# Editing a nanobody against a DUF503 protein

The target is a DUF503 domain-containing protein from Jeotgalibaca.

Target sequence: MAFVTVEISMRLFDSFSLKDKRSIVKSILKKMHNRYNASLAEVGFQEMINQSQLAVAVASQSKLIAQQTVEMIIRDMENLYEVEIYDLSYD

Starting nanobody, numbered sequentially along the chain: DVQLVESGGGVVQPGGSLRLSCVASGYTVGGLLLGWYRQAPGKEREKVAHISTLGIIDYADSAKGRFTISRDESKNTVYLQMNSLRPEDTAAYYCRAISLELARIYWGQGTLVTVSS

Co-folded model of the target and the binder:
């Protein structure tokens, strides 16, 4: 099976209201979809100002390539946004 | 299981250099998304540098041009070479590893870096 699905939990440091949080999350979802053709959604902590949990799904030619794509998504989240990823789990 | 042990921290004057080492066991470093993080007293932990399983390297703006991350798979070790150190670089430095195969995040115990005259 050439899919990887993962839930990513993160803290957001530049968020001071739910409006800020939702704007940051929306930006993350759109950018990772556009860059990597990944399916992403917020699946937890929706009412928290400074945390979010995202589901990420990637299909690729192989499981290895799909894992490498998720790795690149994780890198970009932490490089482009003031966030810390503190948990991962498989779906 | 994966264990990370940092070393190489110490006291250095401004403008000096240090090389941090993080020795991994229980998994090859080539299969890990590796990074260095730091936490100064009273501050949030912040990223410093990452190296991916493919060798792709990213630096925080505060580290660009001064710090270099590298890895040596034969020693199962990731390094952070820190040059032109400033008092603002004073922090505990932590190695972090992410295994997507295991869906786990691992942290070392930290190594203290103090930059003072």
């Amino acid at each position: 099976m050439a899919f990887v699905t993962v839930e990513i939990s993160m803290r957001l440091f530049d968020s001071f209201s739910l409006k800020d949080k939702r704007s940051i999350v929306k930006s993350i979802l759109k950018k990772m979809h556009n860059r990597y053709n990944a399916s992403l959604a917020e699946v937890g902590f929706q009412e928290m100002i400074n945390q979010s949990q995202l589901a990420v799904a990637v299909a690729s030619q192989s499981k290895l390539i799909a894992q490498q794509t998720v790795e690149m998504i994780i890198r970009d989240m932490e490089n482009l946004y003031e966030v810390e990823i503190y948990d991962l789990s498989y779906d | 299981d994966v264990q990370l042990v940092e070393s190489g921290g110490g006291v250095v004057q401004p403008g000096g250099s240090l090389r941090l080492s993080c020795v991994a066991s229980g998994y090859t470093v080539g299969g890990l998304l590796l990074g260095w993080y730091r936490q100064a007293p009273g501050k949030e932990r912040e990223k410093v540098a990452h190296i991916s399983t493919l060798g792709i390297i990213d630096y925080a703006d505060s580290a660009k041009g001064r710090f270099t991350i590298s890895r040596d798979e034969s020693k199962n070790t990731v390094y952070l070479q820190m040059n032109s150190l400033r008092p603002e670089d004073t922090a505990a430095y932590y190695c972090r590893a992410i295994s997507l195969e295991l869906a786990r995040i691992y942290w070392g115990q930290g190594t203290l870096v103090t930059v003072s005259s």

All structures and binding effects described here are computed, not measured.

## The CDR loops against helix and strands

What does L32K/L54F, in the binder's CDR1 and CDR2, do to the starting design?

Prediction: The mutant is computed to be unfavorable. K32 gives up the leucine's faint contact with target E71, while F54 keeps target Q68 and also reaches L64. These small shifts do not explain the decline. The starting design remains the current lead.

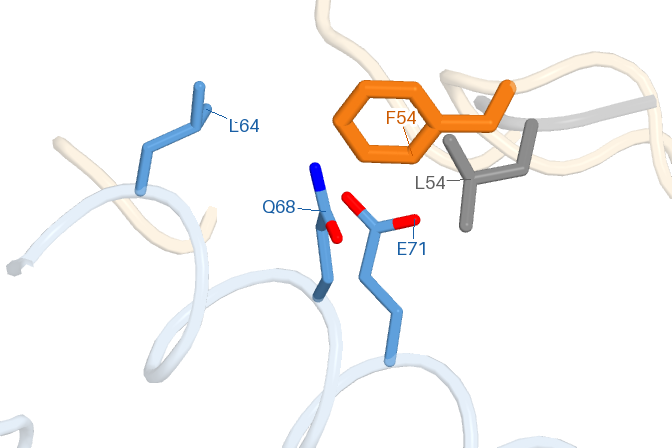
L54F beside target L64, Q68 and E71, with the old side chain gray, the new one orange and target residues blue. These views use one predicted model apiece and draw its polar contacts as dashes; the text goes by what most predictions agree on, which may be fewer bonds.

How does L33P/I105L, in CDR1 and CDR3, fare?

Prediction: The modelled interaction gets weaker, and the edits are dropped. Binder L33 lies against E71, I74 and R75 on the target helix, whereas proline reaches only E71. Binder H50 also loses target E78. L105 covers the same target strand as the isoleucine, I85 to L88, so thinner helix coverage is the likelier cause.

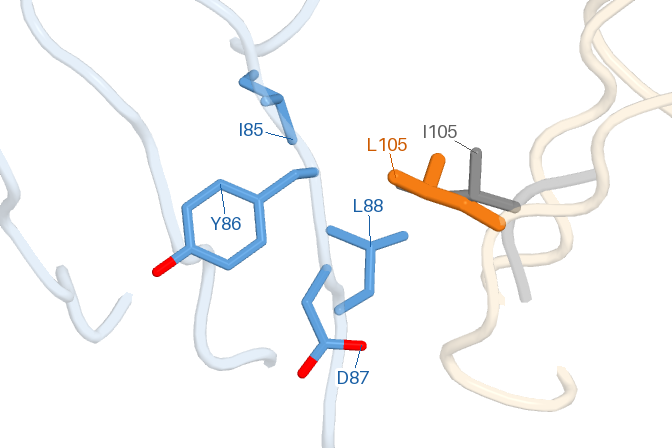
I105L beside target I85, Y86, D87 and L88.

What follows from R96K/A103N, both in CDR3?

Prediction: This pair is predicted to weaken binding and is not kept. K96 preserves the salt bridge to target E78 and adds a hydrogen bond to the I85 backbone. Polar N103, however, only grazes target S89 and Y90, where alanine sat snugly, and binder L100 and E101 lose their backbone hydrogen bonds to Y90. Looser packing here may be the cost.

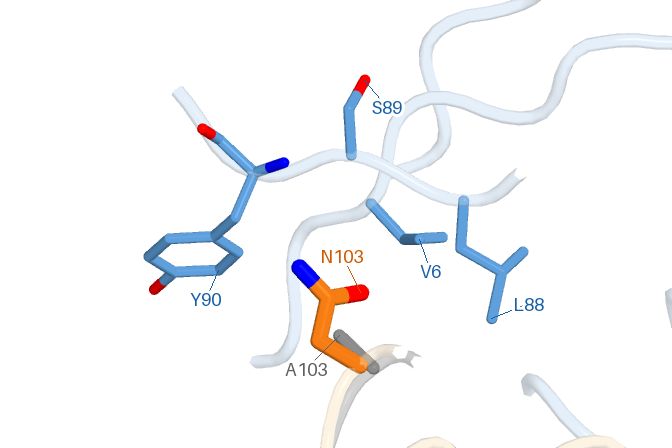
A103N beside target V6, L88, S89 and Y90.

What happens with D58S in CDR2 and I105P in CDR3?

Prediction: The mutant underperforms badly in silico, with no reliable bound structure, and is discarded. Serine cannot reproduce the salt bridge from binder D58 to target R75, and proline may distort the stretch that follows target I85 to L88. Either could be responsible.

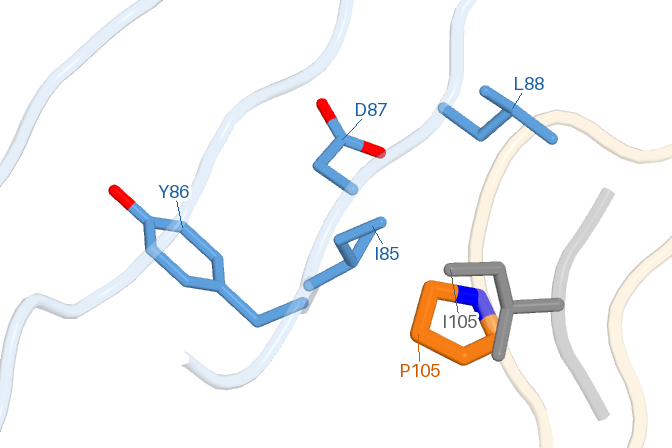
I105P with target I85, Y86, D87 and L88.

## CDR3 and the tip of CDR2

How does the binder respond to I98L/A103V in CDR3?

Prediction: These edits are predicted to strengthen binding, and the mutant becomes the current lead. L98 rests against target I74 and L88, which isoleucine only brushed, and V103 adds L88 to its contacts with S89 and Y90. Binder E101 gains a salt bridge to target K63 and a hydrogen bond to Q67. The backbone bonds to target Y90 disappear, but fuller hydrophobic packing plausibly outweighs that.

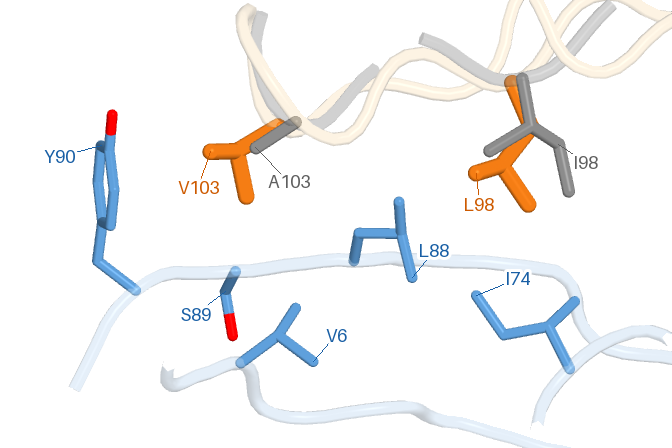
I98L and A103V among target V6, I74, L88, S89 and Y90.

What is the effect of S52D/L54I in CDR2?

Prediction: Modelled binding is essentially unchanged, so the current lead stays. Binder S52 lies loosely near target E71 and R75. Aspartate forms a salt bridge with R75 but also brings its negative charge close to E71, and the two effects may cancel. I54 contacts target Q68 as leucine does.

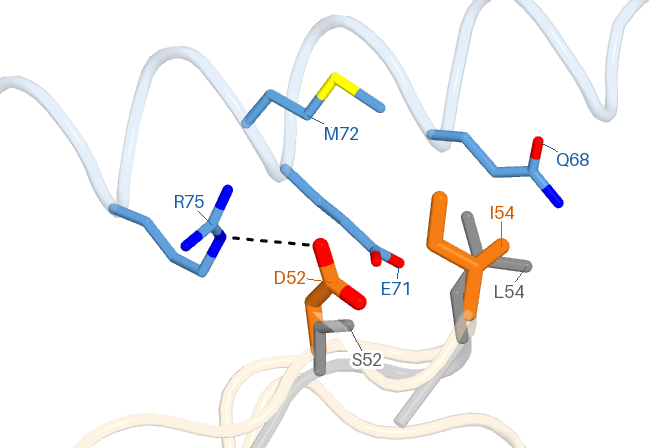
S52D and L54I near target Q68, E71, M72 and R75.

And two tyrosines in that loop, S52Y/T53Y?

Prediction: The modelled interaction gets much weaker, and neither edit is retained. Y52 gains packing on target R75 and a hydrogen bond to E78, while Y53 lies against Q68 and E71. Yet the backbone and side-chain hydrogen bonds between binder T53 and target E71 vanish. The rings probably disturb a close polar fit.

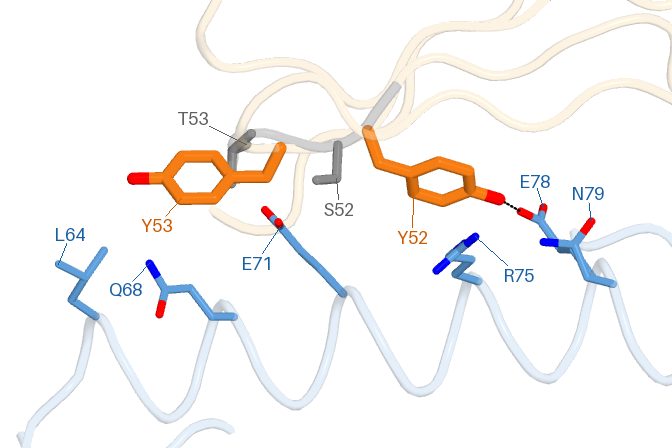
S52Y and T53Y by target Q68, E71, R75 and E78.

What comes of T53S in CDR2 with L100I in CDR3?

Prediction: The mutant outperforms the current lead in silico and replaces it. S53 keeps both hydrogen bonds to target E71, though not threonine's packing, and I100 meets the same target Q67, V70 and E71 as leucine. Binder D58 gains packing on target R75, while E101 loses its links to K63 and Q67. The contacts offer no clear reason for the gain.

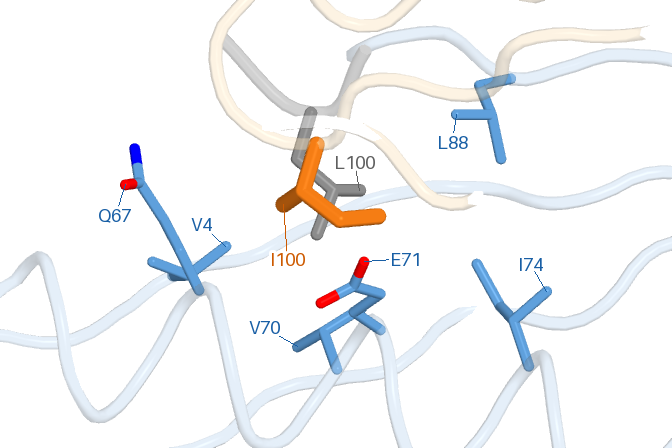
L100I with nearby target residues, including Q67, V70, E71 and I74.

## Around target R75 and E78

How does L32F/L33R in CDR1, together with I57L in CDR2, compare?

Prediction: The mutant is computed to be roughly neutral and is not adopted. R33 keeps leucine's packing on target E71 and R75 and adds a salt bridge to E78. It also sits near R75's positive charge, and binder H50 loses its hydrogen bond to E78, which may offset the gain. F32 has no lasting target contact, and L57 only skims R75.

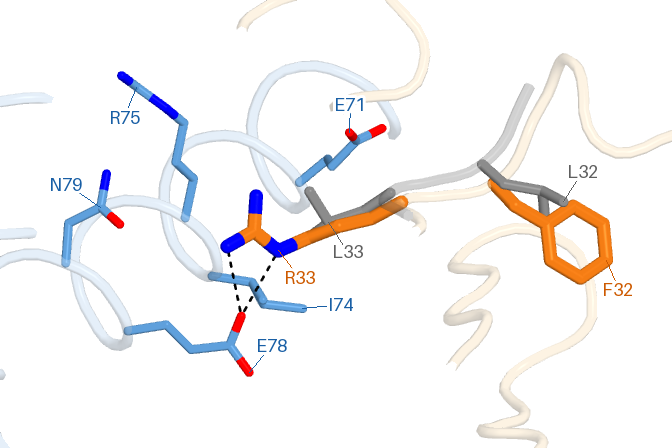
L32F and L33R near target E71, I74, R75, E78 and N79.

What about G30S/L33R/I56P, across CDR1 and CDR2?

Prediction: This combination is computed to be favorable and becomes the current lead. R33 again bridges to target E78, P56 takes over isoleucine's contact with R75, and position 30 stays away from the target. Binder framework residue K47 trades a hydrogen bond to target N79 for bonds to the E78 and Y81 backbone. Since L33R also appears in the preceding mutant, its companions seem to matter, perhaps by shaping the loops.

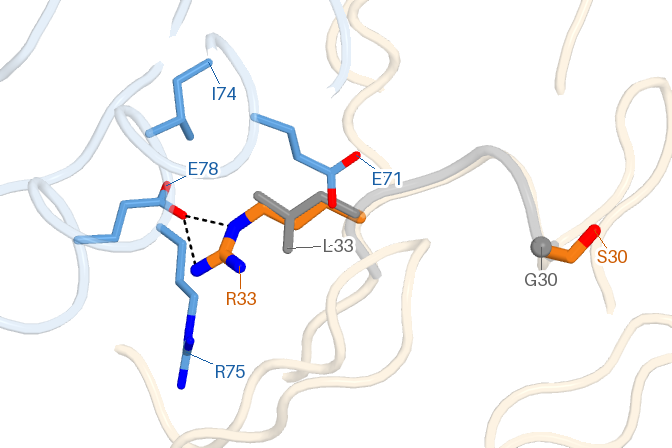
G30S and L33R with target E71, I74, R75 and E78.

What does P56D in CDR2 do alongside I105Y in CDR3?

Prediction: The pair is predicted to weaken binding sharply, leaving no dependable pose, and is rejected. Aspartate might complement target R75 but removes the proline ring resting there. Tyrosine may be too bulky for the isoleucine's place along target I85 to L88. Their effects cannot be separated.

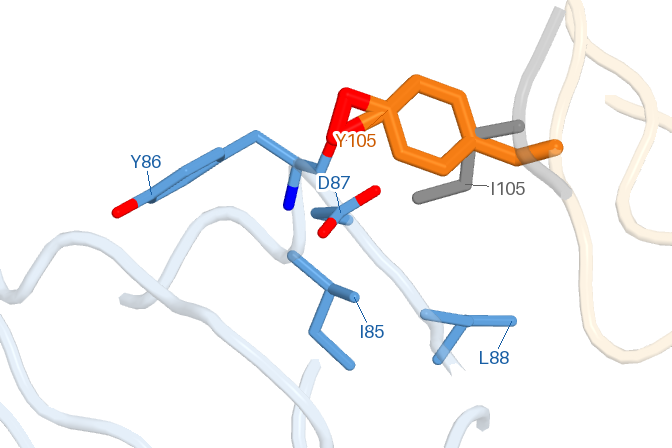
I105Y with target I85, Y86, D87 and L88.

How does R33W/D58S, in CDR1 and CDR2, turn out?

Prediction: It is computed to be strongly unfavorable, with no credible complex, and the current lead stands. The edits remove two salt bridges, binder R33 to target E78 and binder D58 to target R75. Both mutants carrying D58S lack a settled pose, which suggests the aspartate matters, although neither isolates it.

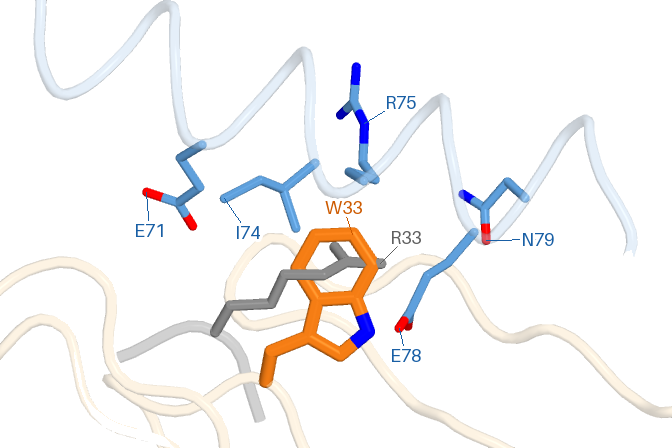
R33W with target E71, I74, R75, E78 and N79.

What results from R33S/I57Y/R96I, one edit in each CDR?

Prediction: The mutant underperforms by a wide margin in silico, has no trustworthy pose and is set aside. Binder R33 and R96 both pair with target E78, and R96 also bonds to the I85 backbone. Serine and isoleucine supply no charge, probably leaving E78 poorly compensated. Tyrosine's role at the peripheral position 57 is unclear.

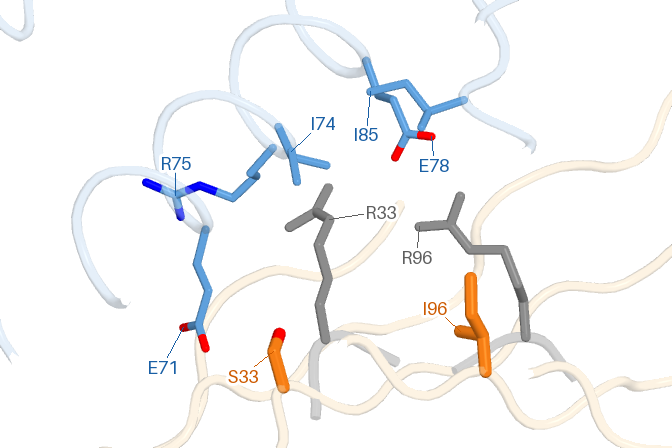
R33S and R96I with target E71, I74, R75, E78 and I85.

Where does S53W/D58E in CDR2 leave the design?

Prediction: The modelled interaction gets far weaker, so the edits are not carried forward. W53 leans on target E71 without either of serine's hydrogen bonds. E58 still touches target R75 and N79, but the salt bridge is gone despite the conserved charge. Side-chain length may matter here, or the tryptophan may displace the loop.

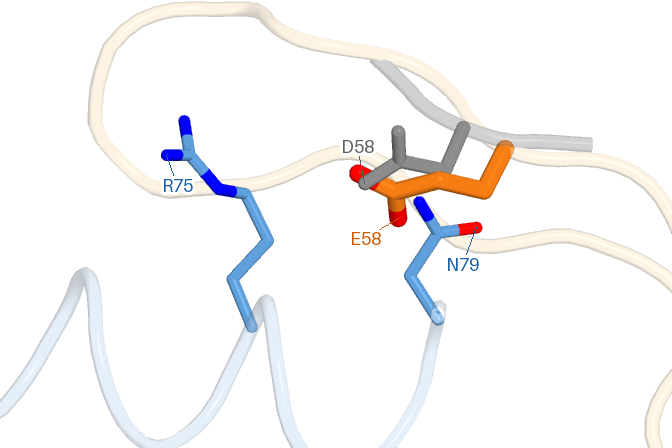
D58E beside target R75 and N79.

## Along the sides of the helix

What is expected of H50K in CDR2 with S99I in CDR3?

Prediction: These edits are predicted to weaken binding greatly and are dropped; no reliable pose emerges. Binder H50 lies against target E78, and S99 only grazes L88. Lysine might seem suited to E78, but could crowd binder R33 and R96 with a third positive charge. Isoleucine could also disturb CDR3, so the cause remains open.

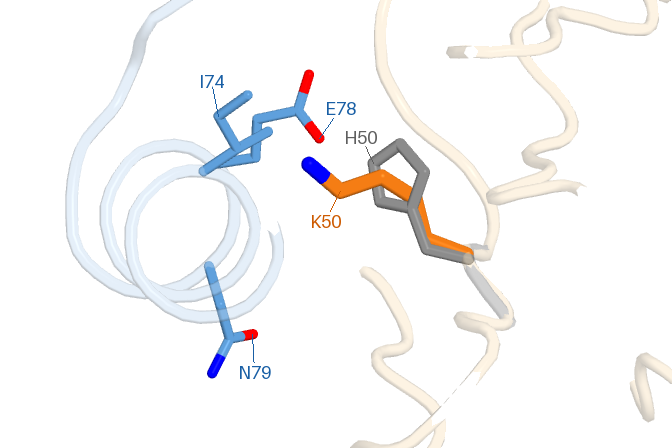
H50K, laid onto the earlier design's pose, near target I74, E78 and N79.

How about I57L in CDR2 and R104K in CDR3?

Prediction: The mutant is computed to be markedly unfavorable and is not kept. Both side chains remain marginal, with position 57 shifting from target R75 to N79 and position 104 still brushing L88. Elsewhere, binder R33 loses target E71 and binder E44 loses F13, suggesting a shifted pose. The edited residues' own contacts do not explain so large a drop.

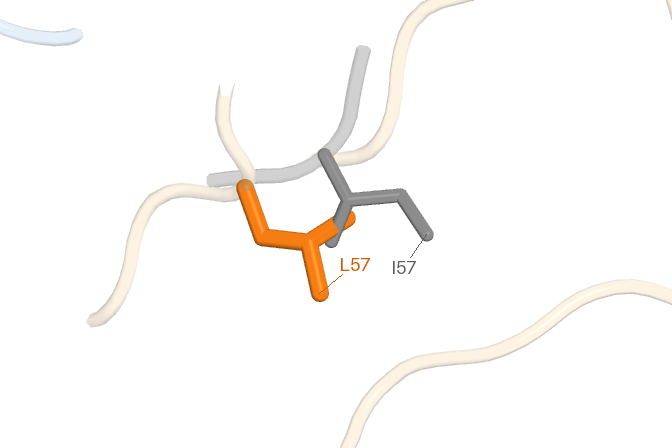
I57L, with no target residue close enough to be drawn.

What does P56A in CDR2 with L98R in CDR3 produce?

Prediction: The modelled interaction gets much weaker, with no convincing bound arrangement, and the current lead is retained. Arginine puts a charge where binder L98 meets the hydrophobic target I74 and L88, a likely mismatch. Alanine may contribute by removing proline's rigidity and reducing contact with target R75.

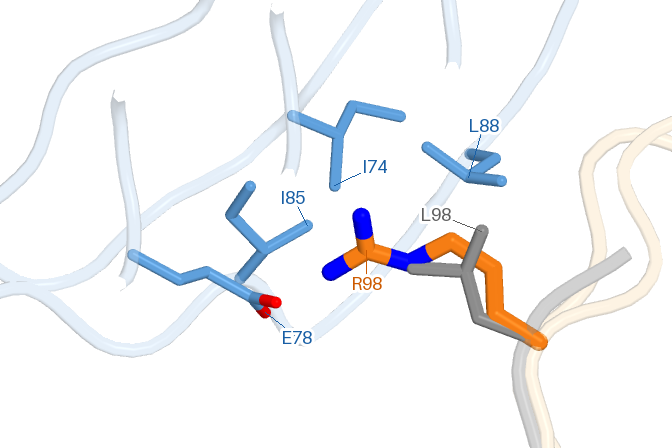
L98R, laid onto the earlier design's pose, near target I74, E78, I85 and L88.

How does CDR2 take S52Q/S53N/I57A?

Prediction: The mutant heavily underperforms in silico and is discarded. Q52 gains packing on target R75, but N53 and A57 hold no steady contact, and the hydrogen bonds from binder position 53 to target E71 are lost. Like tyrosine and tryptophan, asparagine does not reproduce them, suggesting that the site needs a small hydroxyl side chain.

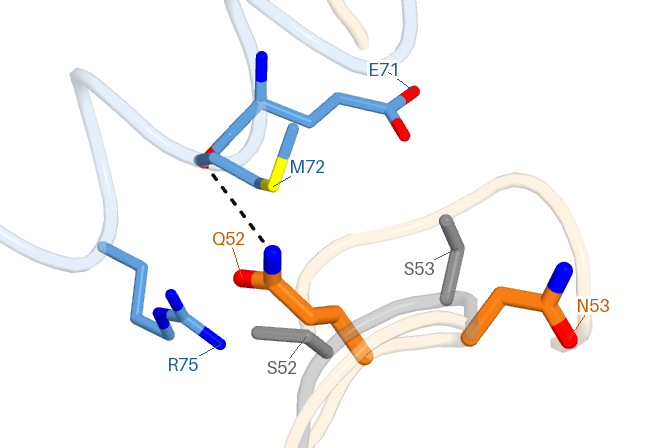
S52Q and S53N near target E71, M72 and R75.

What is the outcome of R33W/L54Y/R96K, spanning the three CDRs?

Prediction: The combination is predicted to weaken binding substantially and is not adopted. W33 spreads over target E71, I74, R75 and E78, Y54 extends from Q68 to E71 and M72, and K96 keeps arginine's links to E78 and I85. However, the salt bridge from position 33 is gone, as are binder K47's bonds to the target E78 and Y81 backbone. Extra aromatic contact apparently does not make up for these polar links.

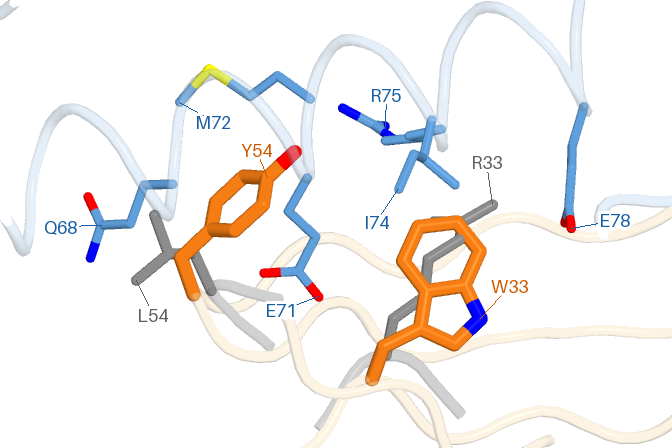
R33W and L54Y along target Q68, E71, M72, I74, R75 and E78.

## The whole interface

The best design carries G30S/L33R/T53S/I56P/I98L/L100I/A103V and is predicted, with a confidently modelled interface, to bind far more strongly than the start.

Final sequence: DVQLVESGGGVVQPGGSLRLSCVASGYTVSGLRLGWYRQAPGKEREKVAHISSLGPIDYADSAKGRFTISRDESKNTVYLQMNSLRPEDTAAYYCRALSIELVRIYWGQGTLVTVSS

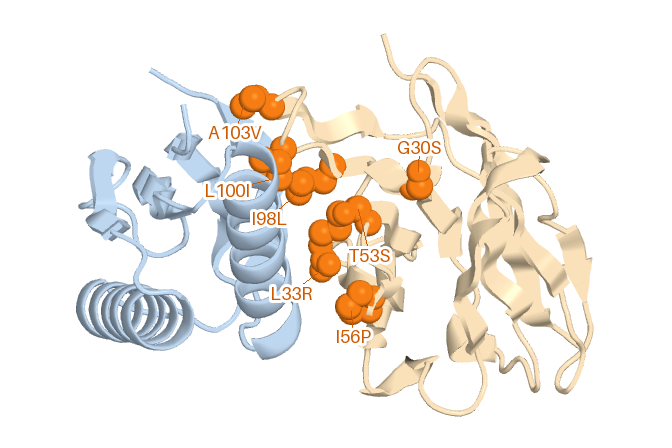
The whole final complex, with the target pale blue, the binder pale orange and side chains that differ from the start as orange spheres.

Along the target helix, the predictions favor precisely placed polar partners: a small hydroxyl residue at binder 53 for target E71, aspartate at 58 for R75, and arginines at 33 and 96 for E78. Binder H50 and P56 pack beside them, while framework K47 bonds to the target backbone and R45 pairs with target E84.

In CDR3, they favor moderately sized aliphatic side chains: L98 against target I74 and L88, I100 against Q67, V70 and E71, V103 against L88 to Y90, and I105 along I85 to L88.

They disfavor aromatic replacements at binder 33 and 52 to 54, charge at 98, asparagine at 103, proline or tyrosine at 105, and loss of the salt bridges to target R75 and E78. Because every mutant combines edits, these preferences are inferences, and added contacts alone do not ensure stronger predicted binding.